# Fitting a nanobody to a mixed hydrophobic and charged surface

How can one binder cover greasy side chains and also satisfy the polar groups between them? That is the problem at this site on the UPF0102 protein Apau_0831 from Synergistales, where strands and neighbouring helices present leucines, tyrosines, exposed backbone and several arginines. Burying hydrophobic surface is generally favorable, but a polar group that loses its water needs another partner.

Target sequence: MTPRELGCLGEDLAAKHLAALGWAVLERNVRLPGGEIDLVAREGDELVLVEVRTRSESRLQEASDTVGPEKLRRLVRAGRNYVARRRYDGFWRIDLLALDRTGSGWSVHHHRDITGGRYDG

Starting nanobody (VHH): QGQLVESGGGLVQPGGSLRLSCADAGDIDDINIMAWYRQAPGKERELVARITSIGFTNYADFVKGRFTISRDNAKSTLYLQMNSLKPEDTAMYYCARSDFPSPRKKYWGQGTRVTVSA

Backbone model:
């Protein structure tokens, strides 16, 4: 399985996870100047931009669910660009879904609001 | 963007099937959420099913696998396939669209009546 195929599988699982929670999954793999957004969904009236991280079989990376400051800045920039282009006028935030491959399936770790605050479009 | 127009309602016996349609169920290029709601006399309007522009669905618990929501982007049409109908499914069924920029704004069709009786 190529890295691209693994990433696509992880994004499919992430989208299904959100849908099972009752979230409306609106877009996938949004490409913007300066960034990419893996998933766009709504939890009720709030727009949630979701970064998806997929880790296959590597045990050495399980404590690294954090997103570094530079990646966070890029995600915020992409989010601001997205809401401007879409003329979104509500609240929005950024979440992380970390998907770890386990022997029989996947472990899902959902980190809400990884920037420490929500935004008003 | 056109007006939402439902069709396909009617009288059916318990256990029967109906397929509801909603024309102008959104633009293929637009981000939106389309849904079916129903309202029985004396009750509040309740969600039956919804589907996003990219195909993710949610169903009310009472559906229990009996109904299937779908959309045909080529025909700009939303569908609700209703199987194993019960008398408690009797209601007006409404098509709805949720605009993306203003998540609290919904647009409604006029409704189509479904009656399930022996």
């Amino acid at each position: 399985m190529t890295p691209r195929e693994l990433g696509c599988l992880g994004e499919d699982l992430a989208a299904k996870h959100l849908a099972a929670l009752g979230w409306a999954v609106l877009e996938r793999n949004v490409r913007l100047p300066g960034g990419e957004i893996d998933l766009v969904a709504r939890e009720g009236d709030e727009l949630v931009l979701v970064e998806v991280r997929t880790r296959s079989e590597s045990r050495l990376q399980e404590a690294s669910d954090t997103v570094g400051p530079e990646k966070l800045r890029r995600l915020v920039r992409a989010g601001r660009n997205y809401v401007a282009r879409r003329r979104y006028d509500g609240f929005w935030r950024i979440d992380l879904l970390a998907l770890d491959r386990t022997g029989s399936g996947w472990s899902v770790h959902h980190h809400r609001d990884i920037t420490g605050g929500r935004y008003d479009g | 963007q056109g007006q939402l127009v439902e069709s396909g309602g009617g009288l059916v016996q318990p256990g029967g099937s109906l397929r509801l349609s909603c024309a102008d169920a959104g633009d293929i290029d637009d981000i939106n959420i389309m849904a079916w709601y129903r309202q029985a006399p004396g009750k509040e309007r309740e969600l039956v099913a919804r589907i996003t522009s990219i195909g993710f669905t949610n169903y009310a618990d009472f559906v229990k696998g009996r109904f299937t929501i779908s959309r045909d982007n080529a025909k700009s049409t939303l569908y609700l396939q209703m199987n194993s109908l019960k008398p408690e499914d009797t209601a007006m069924y409404y098509c709805a669209r949720s605009d993306f920029p203003s998540p609290r704004k919904k647009y409604w069709g006029q409704g189509t009546r479904v009656t399930v009786s022996a």

All structures and outcomes here are computed, with a structure prediction model's rating of the interface, rather than an experiment, settling each comparison. Each mutant is made from the best design so far and judged against it. Edits are always in the binder, and numbering is sequential along each chain rather than by an antibody scheme.

## The hydrophobic patch around target Leu26

What happens when F100T puts a small polar side chain in place of a ring in CDR3?

Prediction: The mutant is predicted to bind worse than the starting design. Binder Phe100 nestles among target Leu26, Leu47, Tyr82, Arg86 and Tyr88, whereas with threonine the model cannot place the binder reliably. Threonine is probably too small and polar to cover this patch, and Phe100 stays.

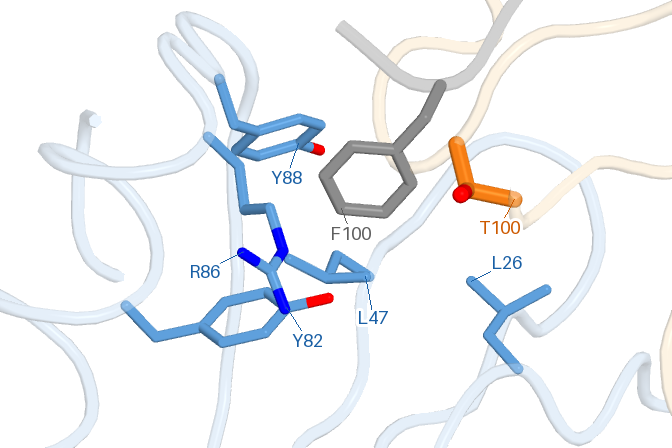
F100T, with the old side chain in gray, the new one in orange, and target Leu26, Leu47, Tyr82, Arg86 and Tyr88 in blue. Only one of the repeated predictions is pictured each time, with dashes for its possible hydrogen bonds; only those that persist from model to model count as bonds in the text.

How does I31F, which brings a ring into CDR1, fare?

Prediction: It underperforms in silico, so Ile31 stays. The binder's isoleucine rests against target Leu26, Glu27 and Arg86. Phenylalanine may suit this partly charged rim less well, but the mutant yields no trustworthy binding geometry in which to check that idea.

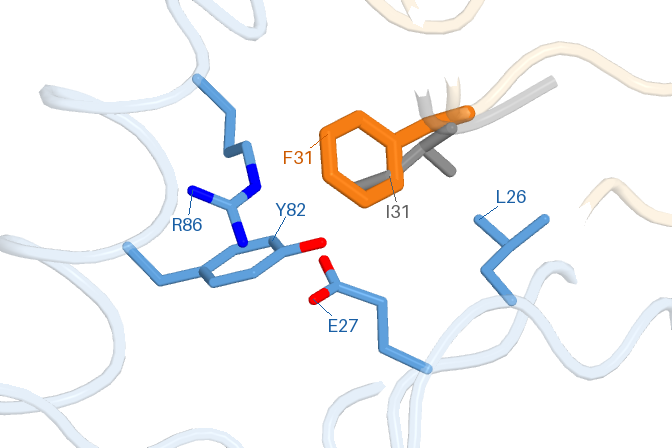
I31F beside target Leu26, Glu27, Tyr82 and Arg86.

## CDR2 between helix and strand

Does the hydroxyl added by F56Y make a difference?

Prediction: This mutant is a better predicted binder and becomes the best design so far. Binder Phe56 lies against target Ala15 on a helix and Val25 on a strand. Tyr56 keeps both contacts and also reaches target Arg28, forming a hydrogen bond with it. The gain plausibly comes from adding a polar partner without giving up the ring's packing.

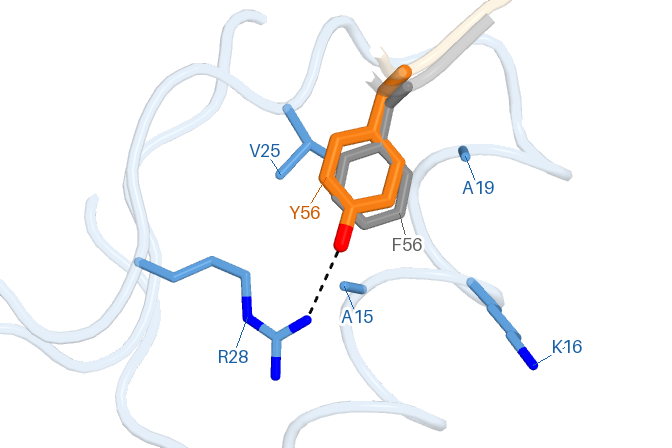
F56Y with target Ala15, Lys16, Ala19, Val25 and Arg28.

## Along the CDR3 loop

What does K106Q do by removing a positive charge from CDR3?

Prediction: The score is about the same, and the edit is not kept. Neither lysine nor glutamine here makes a lasting contact with the target. Elsewhere, binder Ile33 and Ser98 lose contacts with target Arg42, and binder Pro101 loses a backbone hydrogen bond to target Asp89, at no evident cost.

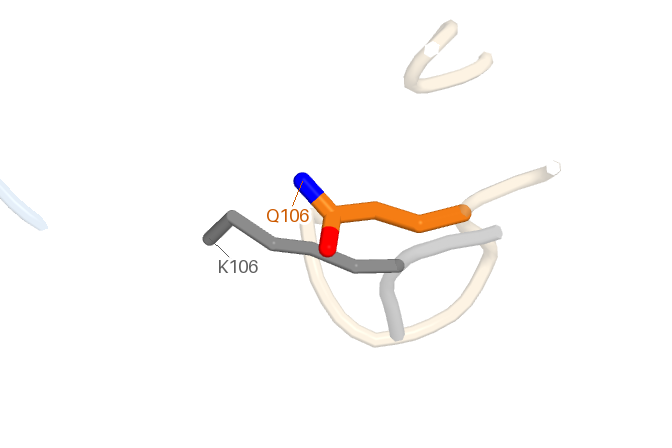
K106Q, with no target residue near enough to draw.

And if P103A exchanges a proline in this loop for alanine?

Prediction: The mutant is inferior by the score, so Pro103 remains. The binder's proline sits against target Asp45 and Tyr88 while its backbone hydrogen-bonds to target Arg42. Alanine only grazes the target, and other contacts go too, including the hydrogen bond from binder Ser102 to target Asp89. Proline restricts backbone motion, so it may hold the loop in shape as well as supply contact surface.

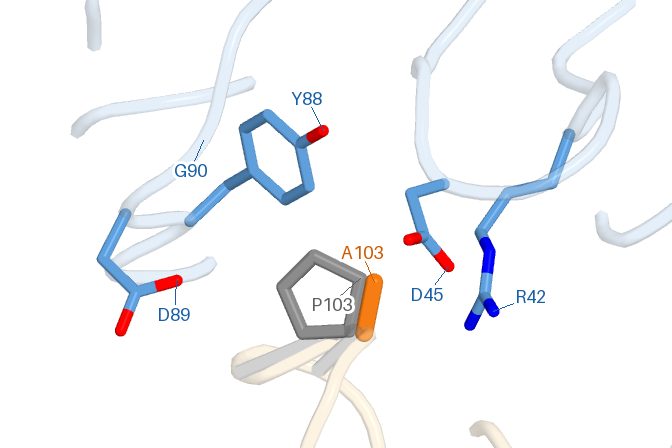
P103A near target Arg42, Asp45, Tyr88 and Asp89.

Does it matter if D99S takes a negative charge out of CDR3?

Prediction: Predicted binding hardly changes, and Asp99 is retained. Both side chains merely brush target Arg42, which suggests that the aspartate's charge does little for the interface. Binder Ser98 loses its hydrogen bond to that arginine, again without a clear penalty.

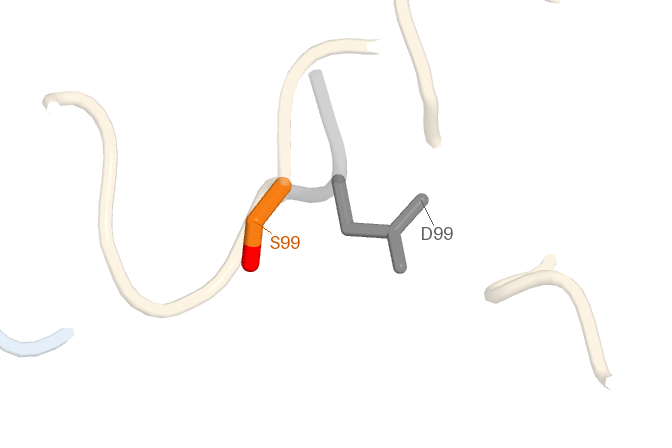
D99S, shown without target residues because none is close enough.

## The target's exposed strand backbone

What follows from T52V, which swaps a hydroxyl for a methyl group in CDR2?

Prediction: The mutant is predicted to bind far worse, and Thr52 stays. The binder's threonine lies along target Ala24, Val25 and Leu26 and hydrogen-bonds to the Val25 backbone. With valine, the model finds no dependable arrangement of the complex. Because the two side chains have nearly the same shape, the missing hydrogen bond is the likeliest cause.

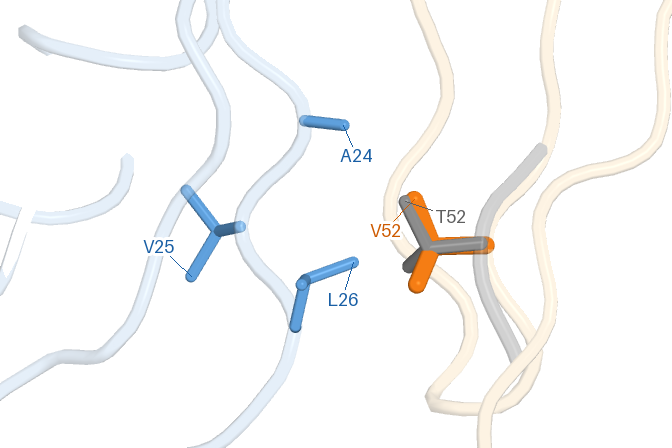
T52V against target Ala24, Val25 and Leu26.

## Target Arg42 and the flanks of CDR3

How does the interface respond when S98E introduces an acid?

Prediction: The mutant outperforms the best design so far in silico, and S98E is carried forward with F56Y. Where binder Ser98 offers target Arg42 a hydrogen bond, Glu98 forms a salt bridge. The charge pairing seems to outweigh some lost contacts at binder Ile33, Pro101 and Pro103, as well as the new proximity of binder Arg50 to the similarly positive target Arg42.

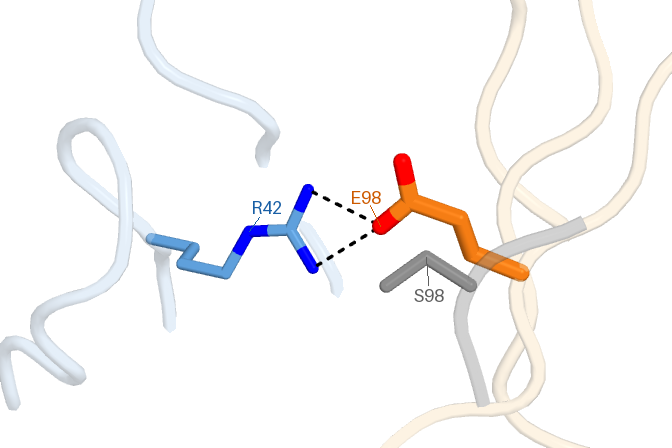
S98E and target Arg42.

Would K105Y, an aromatic replacement further along CDR3, change anything?

Prediction: The two designs are about level by the score, so Lys105 stays. Neither residue engages the target consistently, and the ring apparently has nothing there to cover.

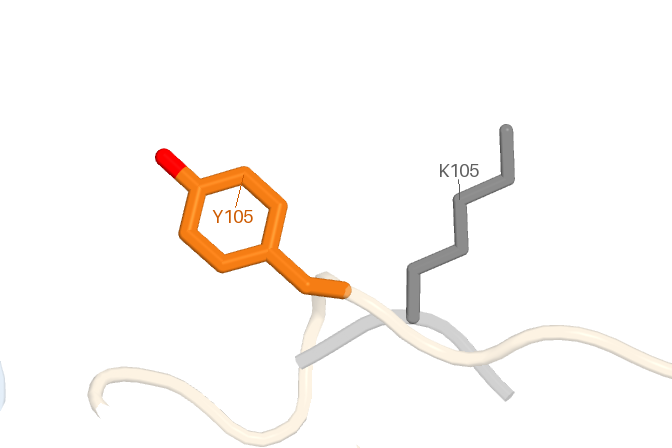
K105Y, with no target residue within drawing distance.

What about K106S, which shortens the neighbouring lysine to serine?

Prediction: This mutant performs much the same in silico and is set aside. Like lysine and glutamine, serine at binder position 106 forms no persistent contact with the target.

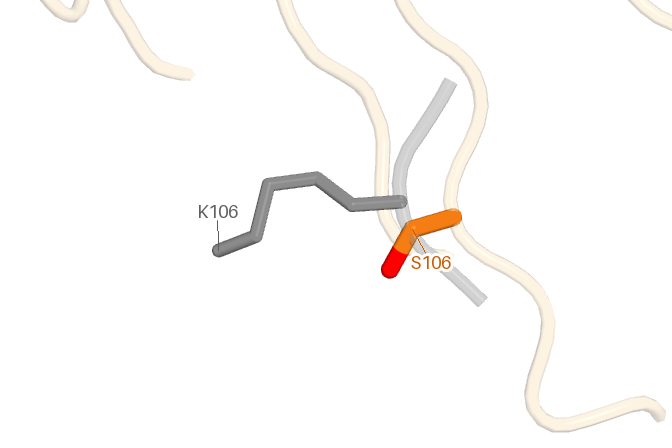
K106S, with no target residue close enough to appear.

What if E98R reverses the charge at binder position 98?

Prediction: The result is a far poorer predicted binder, and Glu98 is kept. The salt bridge with target Arg42 gives way to two positive charges close together. Binder Arg98 does pair with target Asp45, but this apparently cannot make up for turning an attraction into a repulsion.

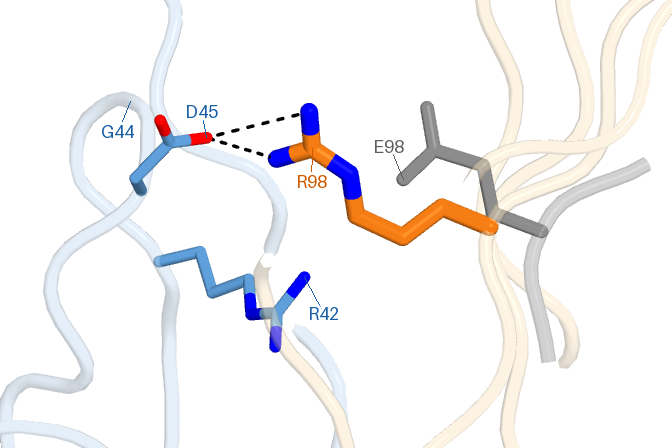
E98R with target Arg42, Gly44 and Asp45.

## The CDR1 and CDR2 side of the interface

How does tyrosine fare in CDR1, in the mutant I31Y?

Prediction: It is predicted to bind about as well as the best design so far, which keeps Ile31. Binder Tyr31 gives up target Leu26, still touches target Glu27 and Arg86, and hydrogen-bonds to the latter. Binder Ile54, Pro101 and Pro103 also pick up contacts. The hydroxyl may explain why tyrosine is tolerated where phenylalanine is not, although the two mutants come from different parent designs.

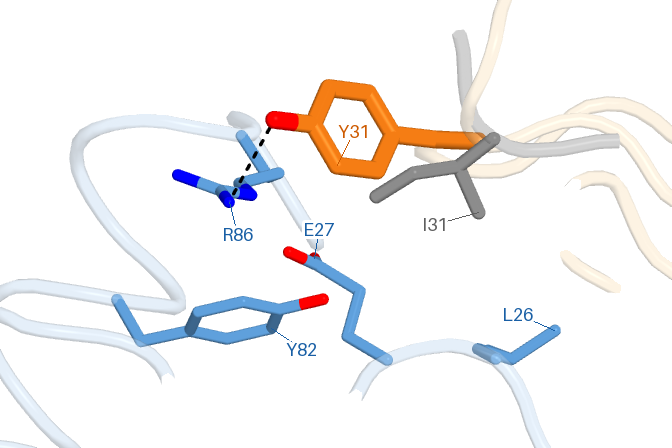
I31Y beside target Leu26, Glu27, Tyr82 and Arg86.

What comes of R50W, trading a charge in CDR2 for a large ring?

Prediction: The mutant is neither superior nor inferior by the score, and Arg50 remains. The binder's arginine hydrogen-bonds to the backbone of target Gly22 but sits near target Arg42. Tryptophan removes both the bond and the charge conflict, and lies over target Gly22, Trp23 and Ala24. The gains and losses may simply cancel.

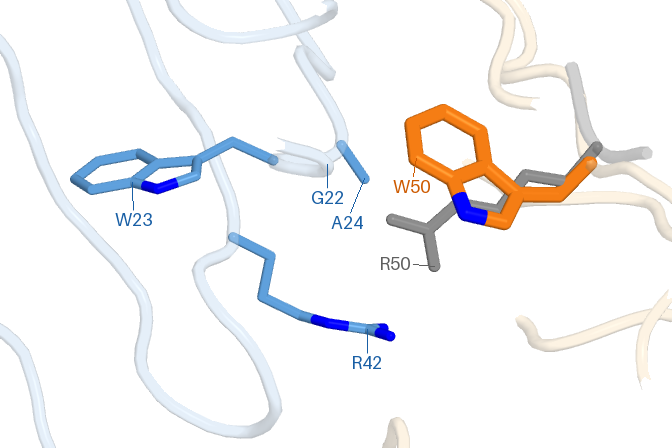
R50W with target Gly22, Trp23, Ala24 and Arg42.

What is the effect of enlarging the ring at binder position 56 with Y56W?

Prediction: The mutant underperforms by a wide margin in silico, so Tyr56 stays. Tryptophan keeps target Ala15 and Val25 and adds Lys16, but loses both the packing and the hydrogen bond with target Arg28. Taken with phenylalanine, this suggests that reaching Arg28 is what sets tyrosine apart. The bulkier ring may also fit awkwardly.

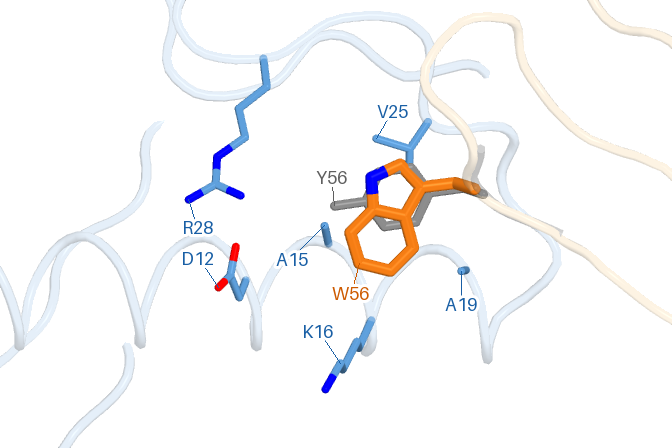
Y56W among target Asp12, Ala15, Lys16, Ala19, Val25 and Arg28.

What happens when D29P+T57A alters CDR1 and CDR2 together?

Prediction: The double mutant is superior by the score, and both edits are carried forward. Binder position 29 has no regular target contact before or after, and position 57 only skims target Ala19 in either form. Nearby, binder Ile54 gains contact with target Arg28 and binder Tyr56 with target Ala19, while binder Ile33 loses target Ala24. The edited residues' own contacts do not explain the gain. The loops may settle differently, but neither edit can be credited alone.

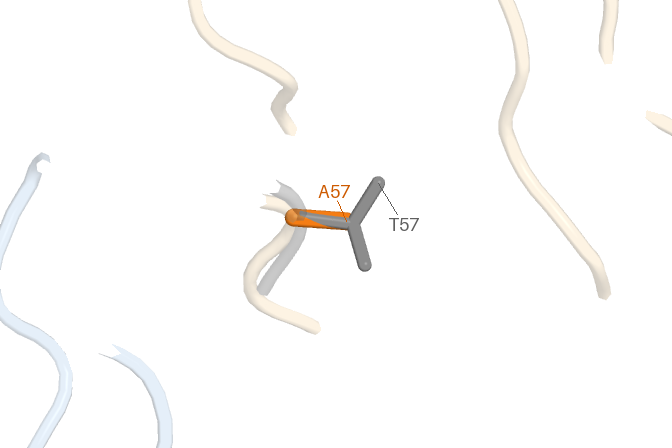
The T57A edit, with no target residue near enough to show.

## CDR3 opposite target Arg42

How does E98Q, which replaces the acid with its neutral amide, compare?

Prediction: The mutant is predicted to bind worse, and Glu98 stays. Glutamine is almost the same size as glutamate, yet it makes only glancing contact with target Arg42, and a new contact between binder Pro101 and target Arg86 does not offset the lost salt bridge. Together with serine and arginine, this points to negative charge as the useful property here.

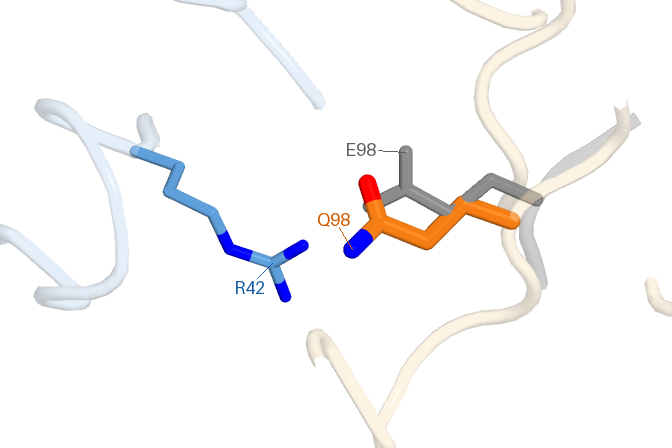
E98Q and target Arg42.

## The interface as a whole

The best design overall carries D29P+F56Y+T57A+S98E. It is predicted to bind far better than the starting nanobody, and its interface is modelled with confidence.

Final sequence: QGQLVESGGGLVQPGGSLRLSCADAGDIPDINIMAWYRQAPGKERELVARITSIGYANYADFVKGRFTISRDNAKSTLYLQMNSLKPEDTAMYYCAREDFPSPRKKYWGQGTRVTVSA

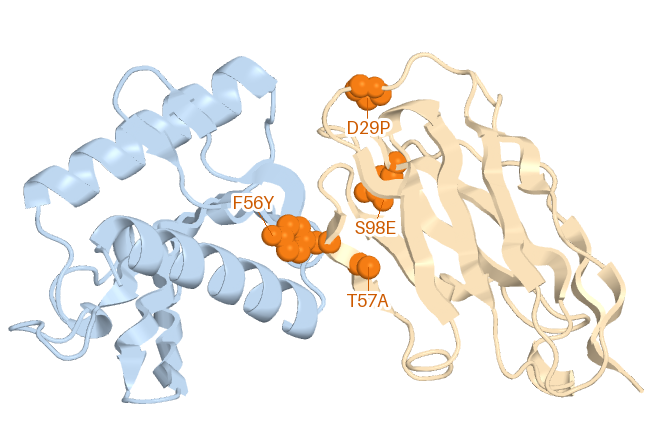
The whole final complex, with the target in pale blue, the binder in pale orange and the side chains that differ from the start as orange spheres.

What, then, does this target want from a binder? The predictions favor hydrophobic cover combined with well-placed polar partners. In the binder's CDR3, that means an aromatic Phe100 on the patch around target Leu26, an acidic Glu98 facing target Arg42, and proline at position 103. In CDR2, it means the small hydroxyl side chain of Thr52 at the backbone of target Val25, and Tyr56 spanning from target Ala15 to Arg28. Binder Ile54 and Asn58 add strand packing and backbone hydrogen bonds respectively, though no mutant tests them, and Pro29 and Ala57 are favored as a pair.

The predictions allow some freedom elsewhere in the binder: isoleucine or tyrosine at position 31, arginine or tryptophan at 50, and the substitutions tried at 99, 105 and 106. They disfavor threonine at 100, phenylalanine at 31, alanine at 103 and the neutral residues tried at 98. Above all, they advise against removing the hydroxyl at 52, putting tryptophan at 56, or placing a positive charge at 98.